Client: What is the target?

Consultant: A MarR family transcriptional regulator from Acidimicrobiia, possibly just one domain of it.

Client: Here is its sequence: MAEVDLTLAQYRVLVFVDGVDRPATEVARLLGVSPSTLTSVVDGLCGRDLVQRLSDPADGRRVVLSITDDGRARVARADAAVADRLSGLLARLGPERASAALDGLDLLNEAMDDYLREHFGGRR

And the starting nanobody: QVKLEESGGGSVQAGGSLRLSCAASGHTSSGLAMGWFRQVPGKEREGVARIFTKDGNTWYADSVRDRFTISQDNAKNTVYLQMNSLKLEDTAIYYCTLFGFSLGRFFGLKPVWGQGTQVTVSS

Where is the site?

Consultant: On the target's helices, around Y11 and from D79 to D113. Both chains are numbered sequentially, without an antibody scheme. All structures and binding effects here are computed, not measured. The best design so far is our reference.

Client: The first trial pairs S29T with R50I. In CDR1, S29 grazes target A76 and A80. In CDR2, R50 hydrogen-bonds to target S99, contacts L102 and forms a salt bridge with D103. Suppose both are introduced: what happens to binding?

Consultant: It would probably weaken greatly, and no reliable pose emerges. Isoleucine cannot make arginine's polar bonds, a plausible cause, though S29T may contribute.

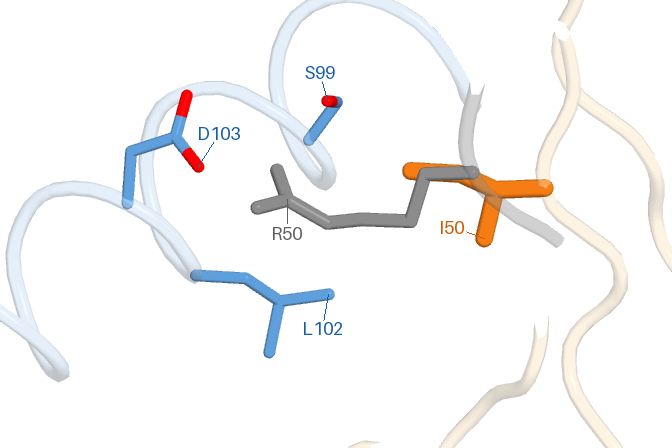
R50I beside target S99, L102 and D103, with the old side chain gray, the new orange and target residues blue. Here and below, any dashes link polar atoms that lie close in one sampled model; only those that persist from model to model count as bonds in the text.

Client: L32 in CDR1 rests on target A83, L86, S87 and L90, and F101 in CDR3 on V82 and L86. Is binding gained or reduced with L32K and F101M?

Consultant: Predicted binding is reduced, with no dependable pose. A charge probably suits this hydrophobic patch poorly, but losing the aromatic ring could also matter.

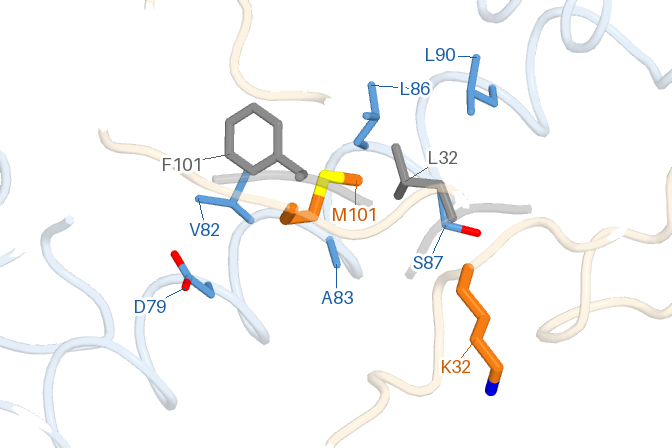
L32K and F101M near target V82, A83, L86 and L90.

Client: G31 in CDR1 has no stable contact, while L109 in CDR3 touches target L105 and bonds through its backbone to N109. Does G31S with L109V make a better binder?

Consultant: Yes, by prediction, and this becomes the reference. Valine keeps both interactions, and serine brushes target S87. Binder F101 gains target A83 and F106 gains L116, while L32 leaves S87. The loops may settle better, but neither replacement can take sole credit.

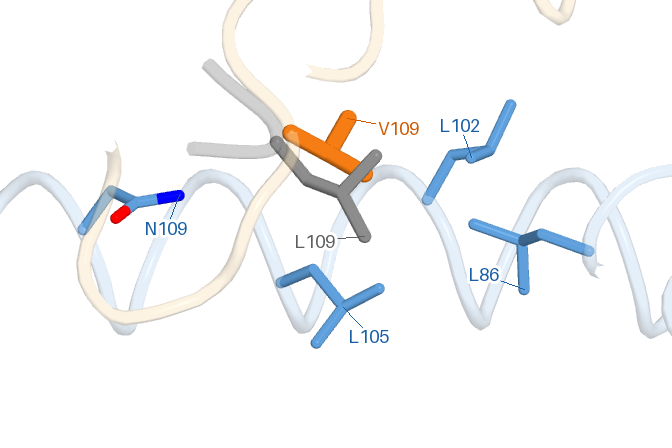
L109V beside target L105 and N109.

Client: F52 in CDR2 lies against target L90, P95, A98, S99 and L102. Binder L103, in CDR3, touches target Y11, and its backbone bonds to D79. How do F52I and L103D alter recognition?

Consultant: Modelled recognition worsens sharply, leaving no credible pose. Possibly the lost ring and repulsion between the new aspartate and target D79 both hurt.

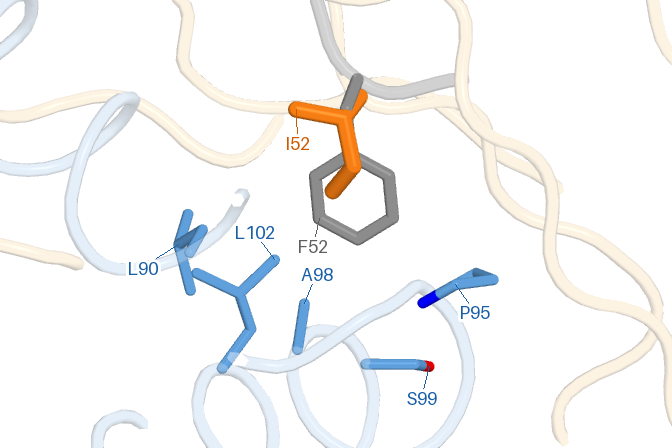
F52I among target L90, P95, A98, S99 and L102.

Client: Should I expect L103G, removing that leucine's contact with target Y11, to leave binding intact or change it?

Consultant: Expect a change for the better, so it carries forward. Glycine's backbone hydrogen-bonds to both target Y11 and D79, although binder F101 loses L86. Its small size and flexibility probably let the main chain approach.

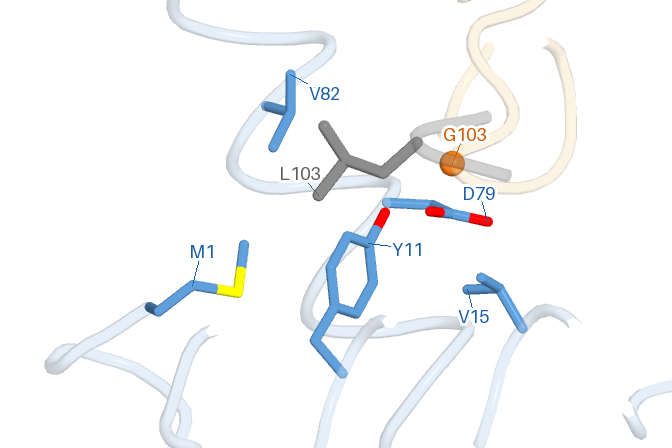
L103G near target Y11, V15 and D79.

Client: Binder L32 now touches target A83, L86 and L90, and F99 in CDR3 touches L102 and D106. What if L32I and F99H are introduced?

Consultant: Binding would likely improve, and both join the reference. Isoleucine keeps target A83 and L86, while histidine retains both contacts and adds a hydrogen bond to D106. Binder F101 regains target L86, though R105 loses its salt bridge with D113. A polar ring plausibly suits the aspartate, but neither replacement is tested alone.

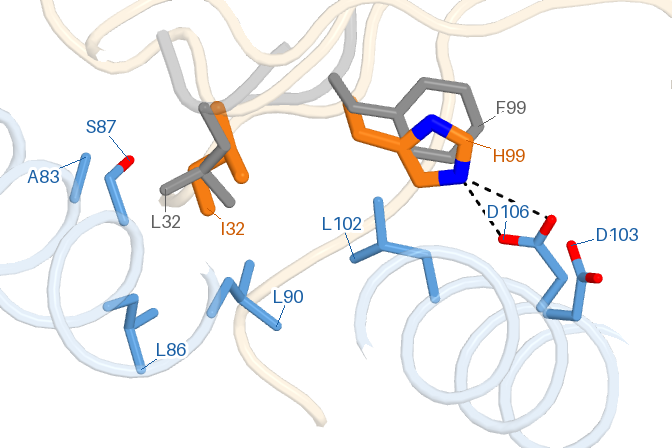
L32I and F99H with target A83, L86, L102 and D106.

Client: A33 in CDR1 skims target L102, and N57 in CDR2 rests on P95. Do A33V and N57L gain or reduce binding?

Consultant: Neither; the prediction is about the same, so the reference stays. Valine packs against target L102, and leucine meets A91 instead of P95. Binder F52 trades target S99 for L90, so contacts seem mostly rearranged.

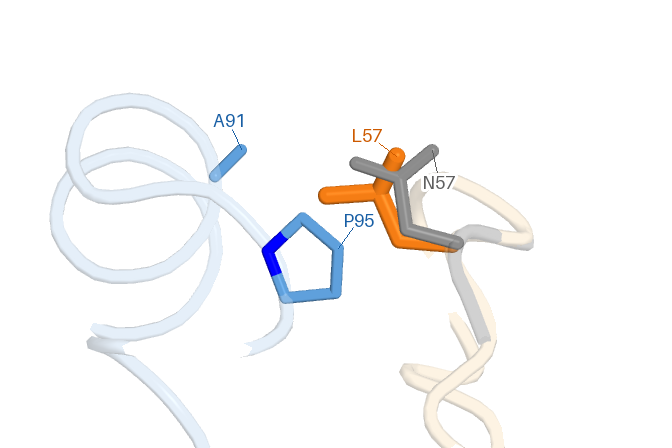
N57L near target A91 and P95.

Client: Binder F52 currently covers target P95, A98, S99 and L102. Is F52I alone better than the reference?

Consultant: No, it is predicted to be a poorer binder. Isoleucine contacts target S87 and L90 instead, and new bonds from binder I32 to S87 and R50 to D106 do not compensate. The broad ring apparently fills this surface better than a branched chain.

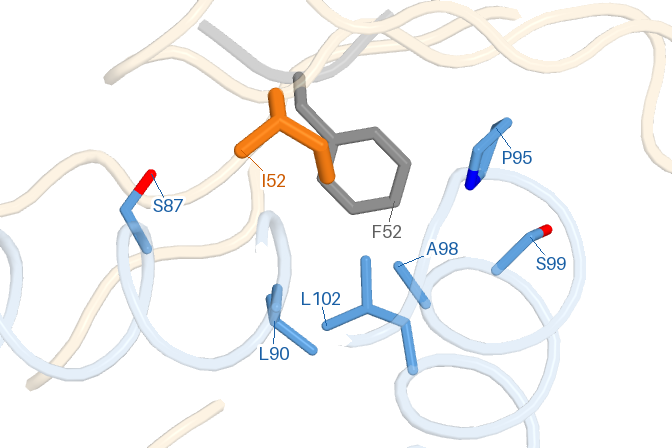
F52I with target S87, L90, P95, A98, S99 and L102.

Client: F106 in CDR3 leans on target M112. How does F106P affect recognition?

Consultant: Predicted recognition is essentially unchanged, and the reference stands. Proline hardly reaches target M112, while binder K54 picks up D84. This ring seems to contribute little.

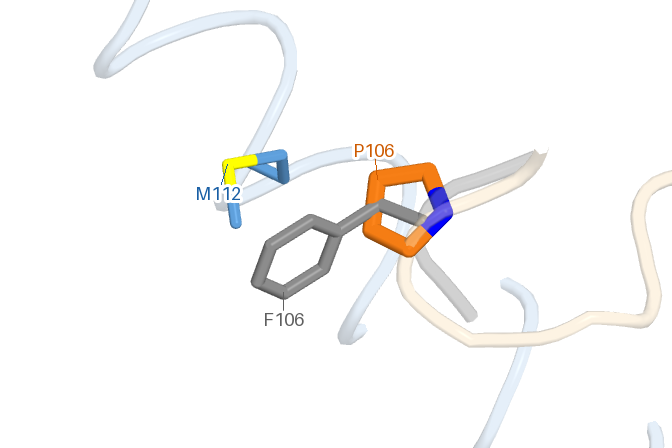
F106P beside target M112.

Client: G104 in CDR3 only brushes target V15. Would G104A leave binding intact or change it?

Consultant: It should leave it intact, so glycine stays. Alanine touches target V15 just as lightly, suggesting the methyl fits but buries little.

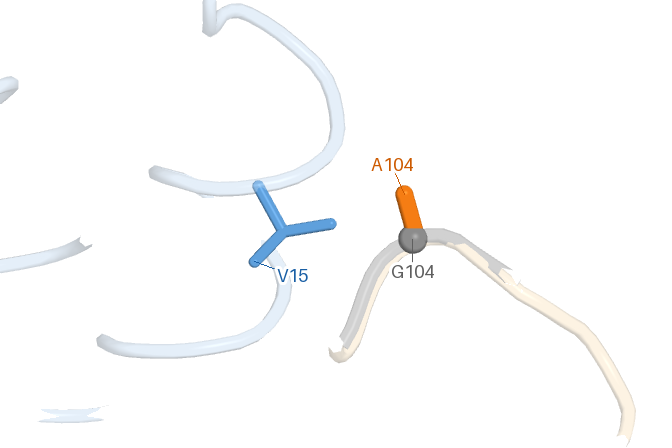
G104A beside target V15.

Client: T58 in CDR2 grazes target P95, and binder G103 has its backbone bonds to Y11 and D79. Suppose we make T58Y and G103P?

Consultant: Binding would probably weaken. Tyrosine still only grazes target P95. Proline contacts Y11, V15 and D79 but loses both hydrogen bonds, and binder F107 leaves target M112. Proline's rigidity and missing amide hydrogen are likely causes, though T58Y is not excluded.

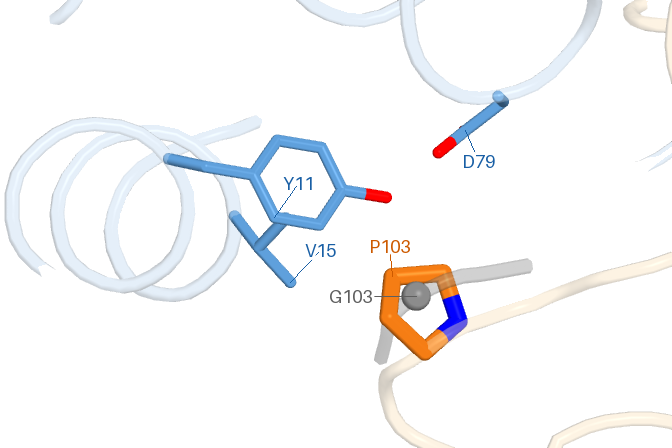
G103P near target Y11, V15 and D79.

Client: With binder F52 on the target's P95 to L102 patch and F106 on M112, is binding gained or reduced by combining F52I and F106P?

Consultant: Reduced, in the model. Proline contacts target M112, but isoleucine merely skims L90, A98 and L102. The single replacements point to F52I as the cause.

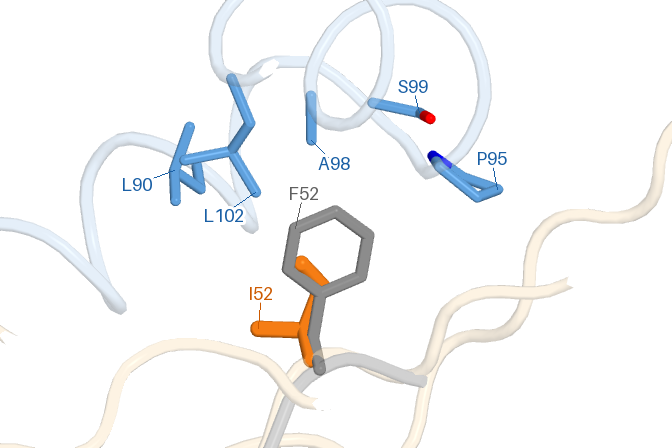
F52I near target L90, A98 and L102.

Client: P111 in CDR3 sits against target D106. Is P111Q with F52I, again removing the ring from that patch, an improvement on the reference?

Consultant: No, predicted binding is poorer. Glutamine keeps target D106, isoleucine shifts to S87, L90 and A91, and binder K110 loses N109 and its salt bridge with D113. F52I could explain the decline, leaving glutamine's effect uncertain.

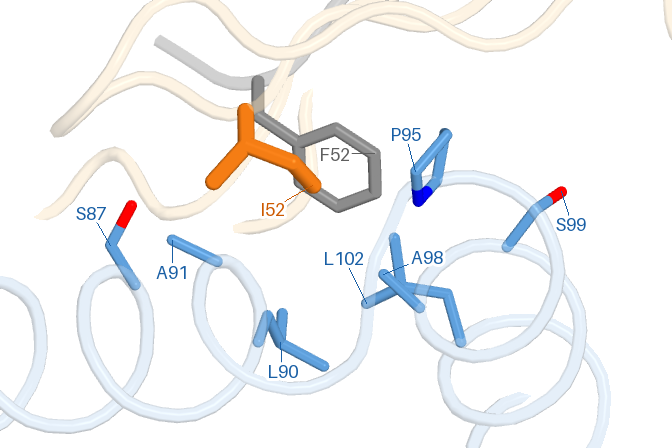
F52I with target S87, L90, A91, P95 and L102.

Client: Binder A33 scarcely reaches target L102. What does A33M do to recognition?

Consultant: The prediction hardly moves, so alanine stays. Methionine packs against target L102, but binder R50 loses that contact and its hydrogen bonds to S99. Gain and loss may cancel.

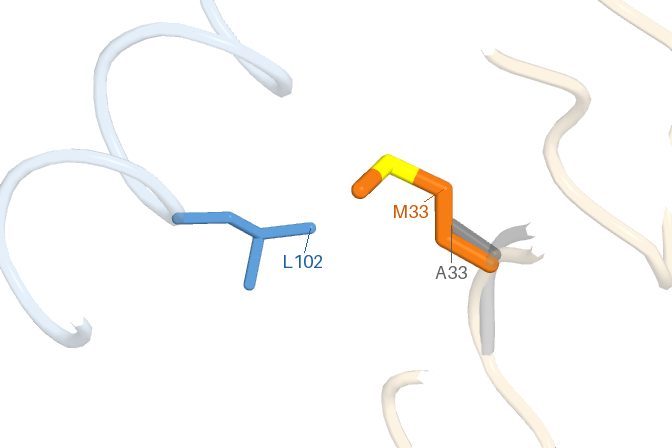
A33M beside target L102.

Client: In CDR1, S30 touches target D79, and I32 touches A83 and L86. Should I expect S30A with I32K to change binding?

Consultant: Yes, expect it to be much worse. Neither new residue holds a stable contact, and binder F52 loses target P95 and S99. Lysine beside a hydrophobic patch is again suspect, although it never appears alone.

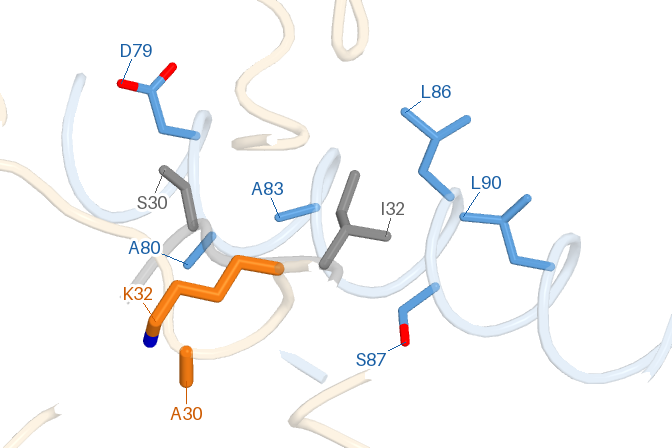
S30A and I32K near target D79, A83 and L86.

Client: Which design is best overall?

Consultant: The one carrying G31S, L32I, F99H, L103G and L109V. Its predicted binding is far better than the starting design's, with moderate confidence in the interface.

Its sequence is: QVKLEESGGGSVQAGGSLRLSCAASGHTSSSIAMGWFRQVPGKEREGVARIFTKDGNTWYADSVRDRFTISQDNAKNTVYLQMNSLKLEDTAIYYCTLHGFSGGRFFGVKPVWGQGTQVTVSS

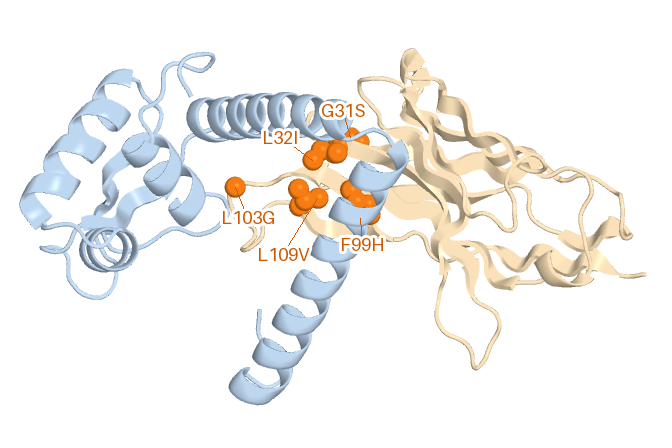
The final complex, with the target pale blue, the binder pale orange and side chains changed from the start as orange spheres.

Client: What does this target want from a binder?

Consultant: The predictions favor hydrophobic side chains at binder positions 32 and 101, against target A83 and L86, and phenylalanine at 52, over P95 to L102. They favor glycine at binder 103, bonding to target Y11 and D79, and, less certainly, histidine at 99 facing D106. A compact valine at binder 109 suits target L105.

The modelled interface also keeps binder F107 on target L108 and M112, while binder R50, R65 and K110 pair with target D103, E96 and D113, respectively. Extra bulk at binder 33 or 104 brings no predicted gain, and the ring at 106 seems dispensable.

The clearest thing to avoid is isoleucine at binder 52. On evidence from paired replacements only, the predictions also disfavor lysine at 32, aspartate or proline at 103, and giving up the arginine at 50.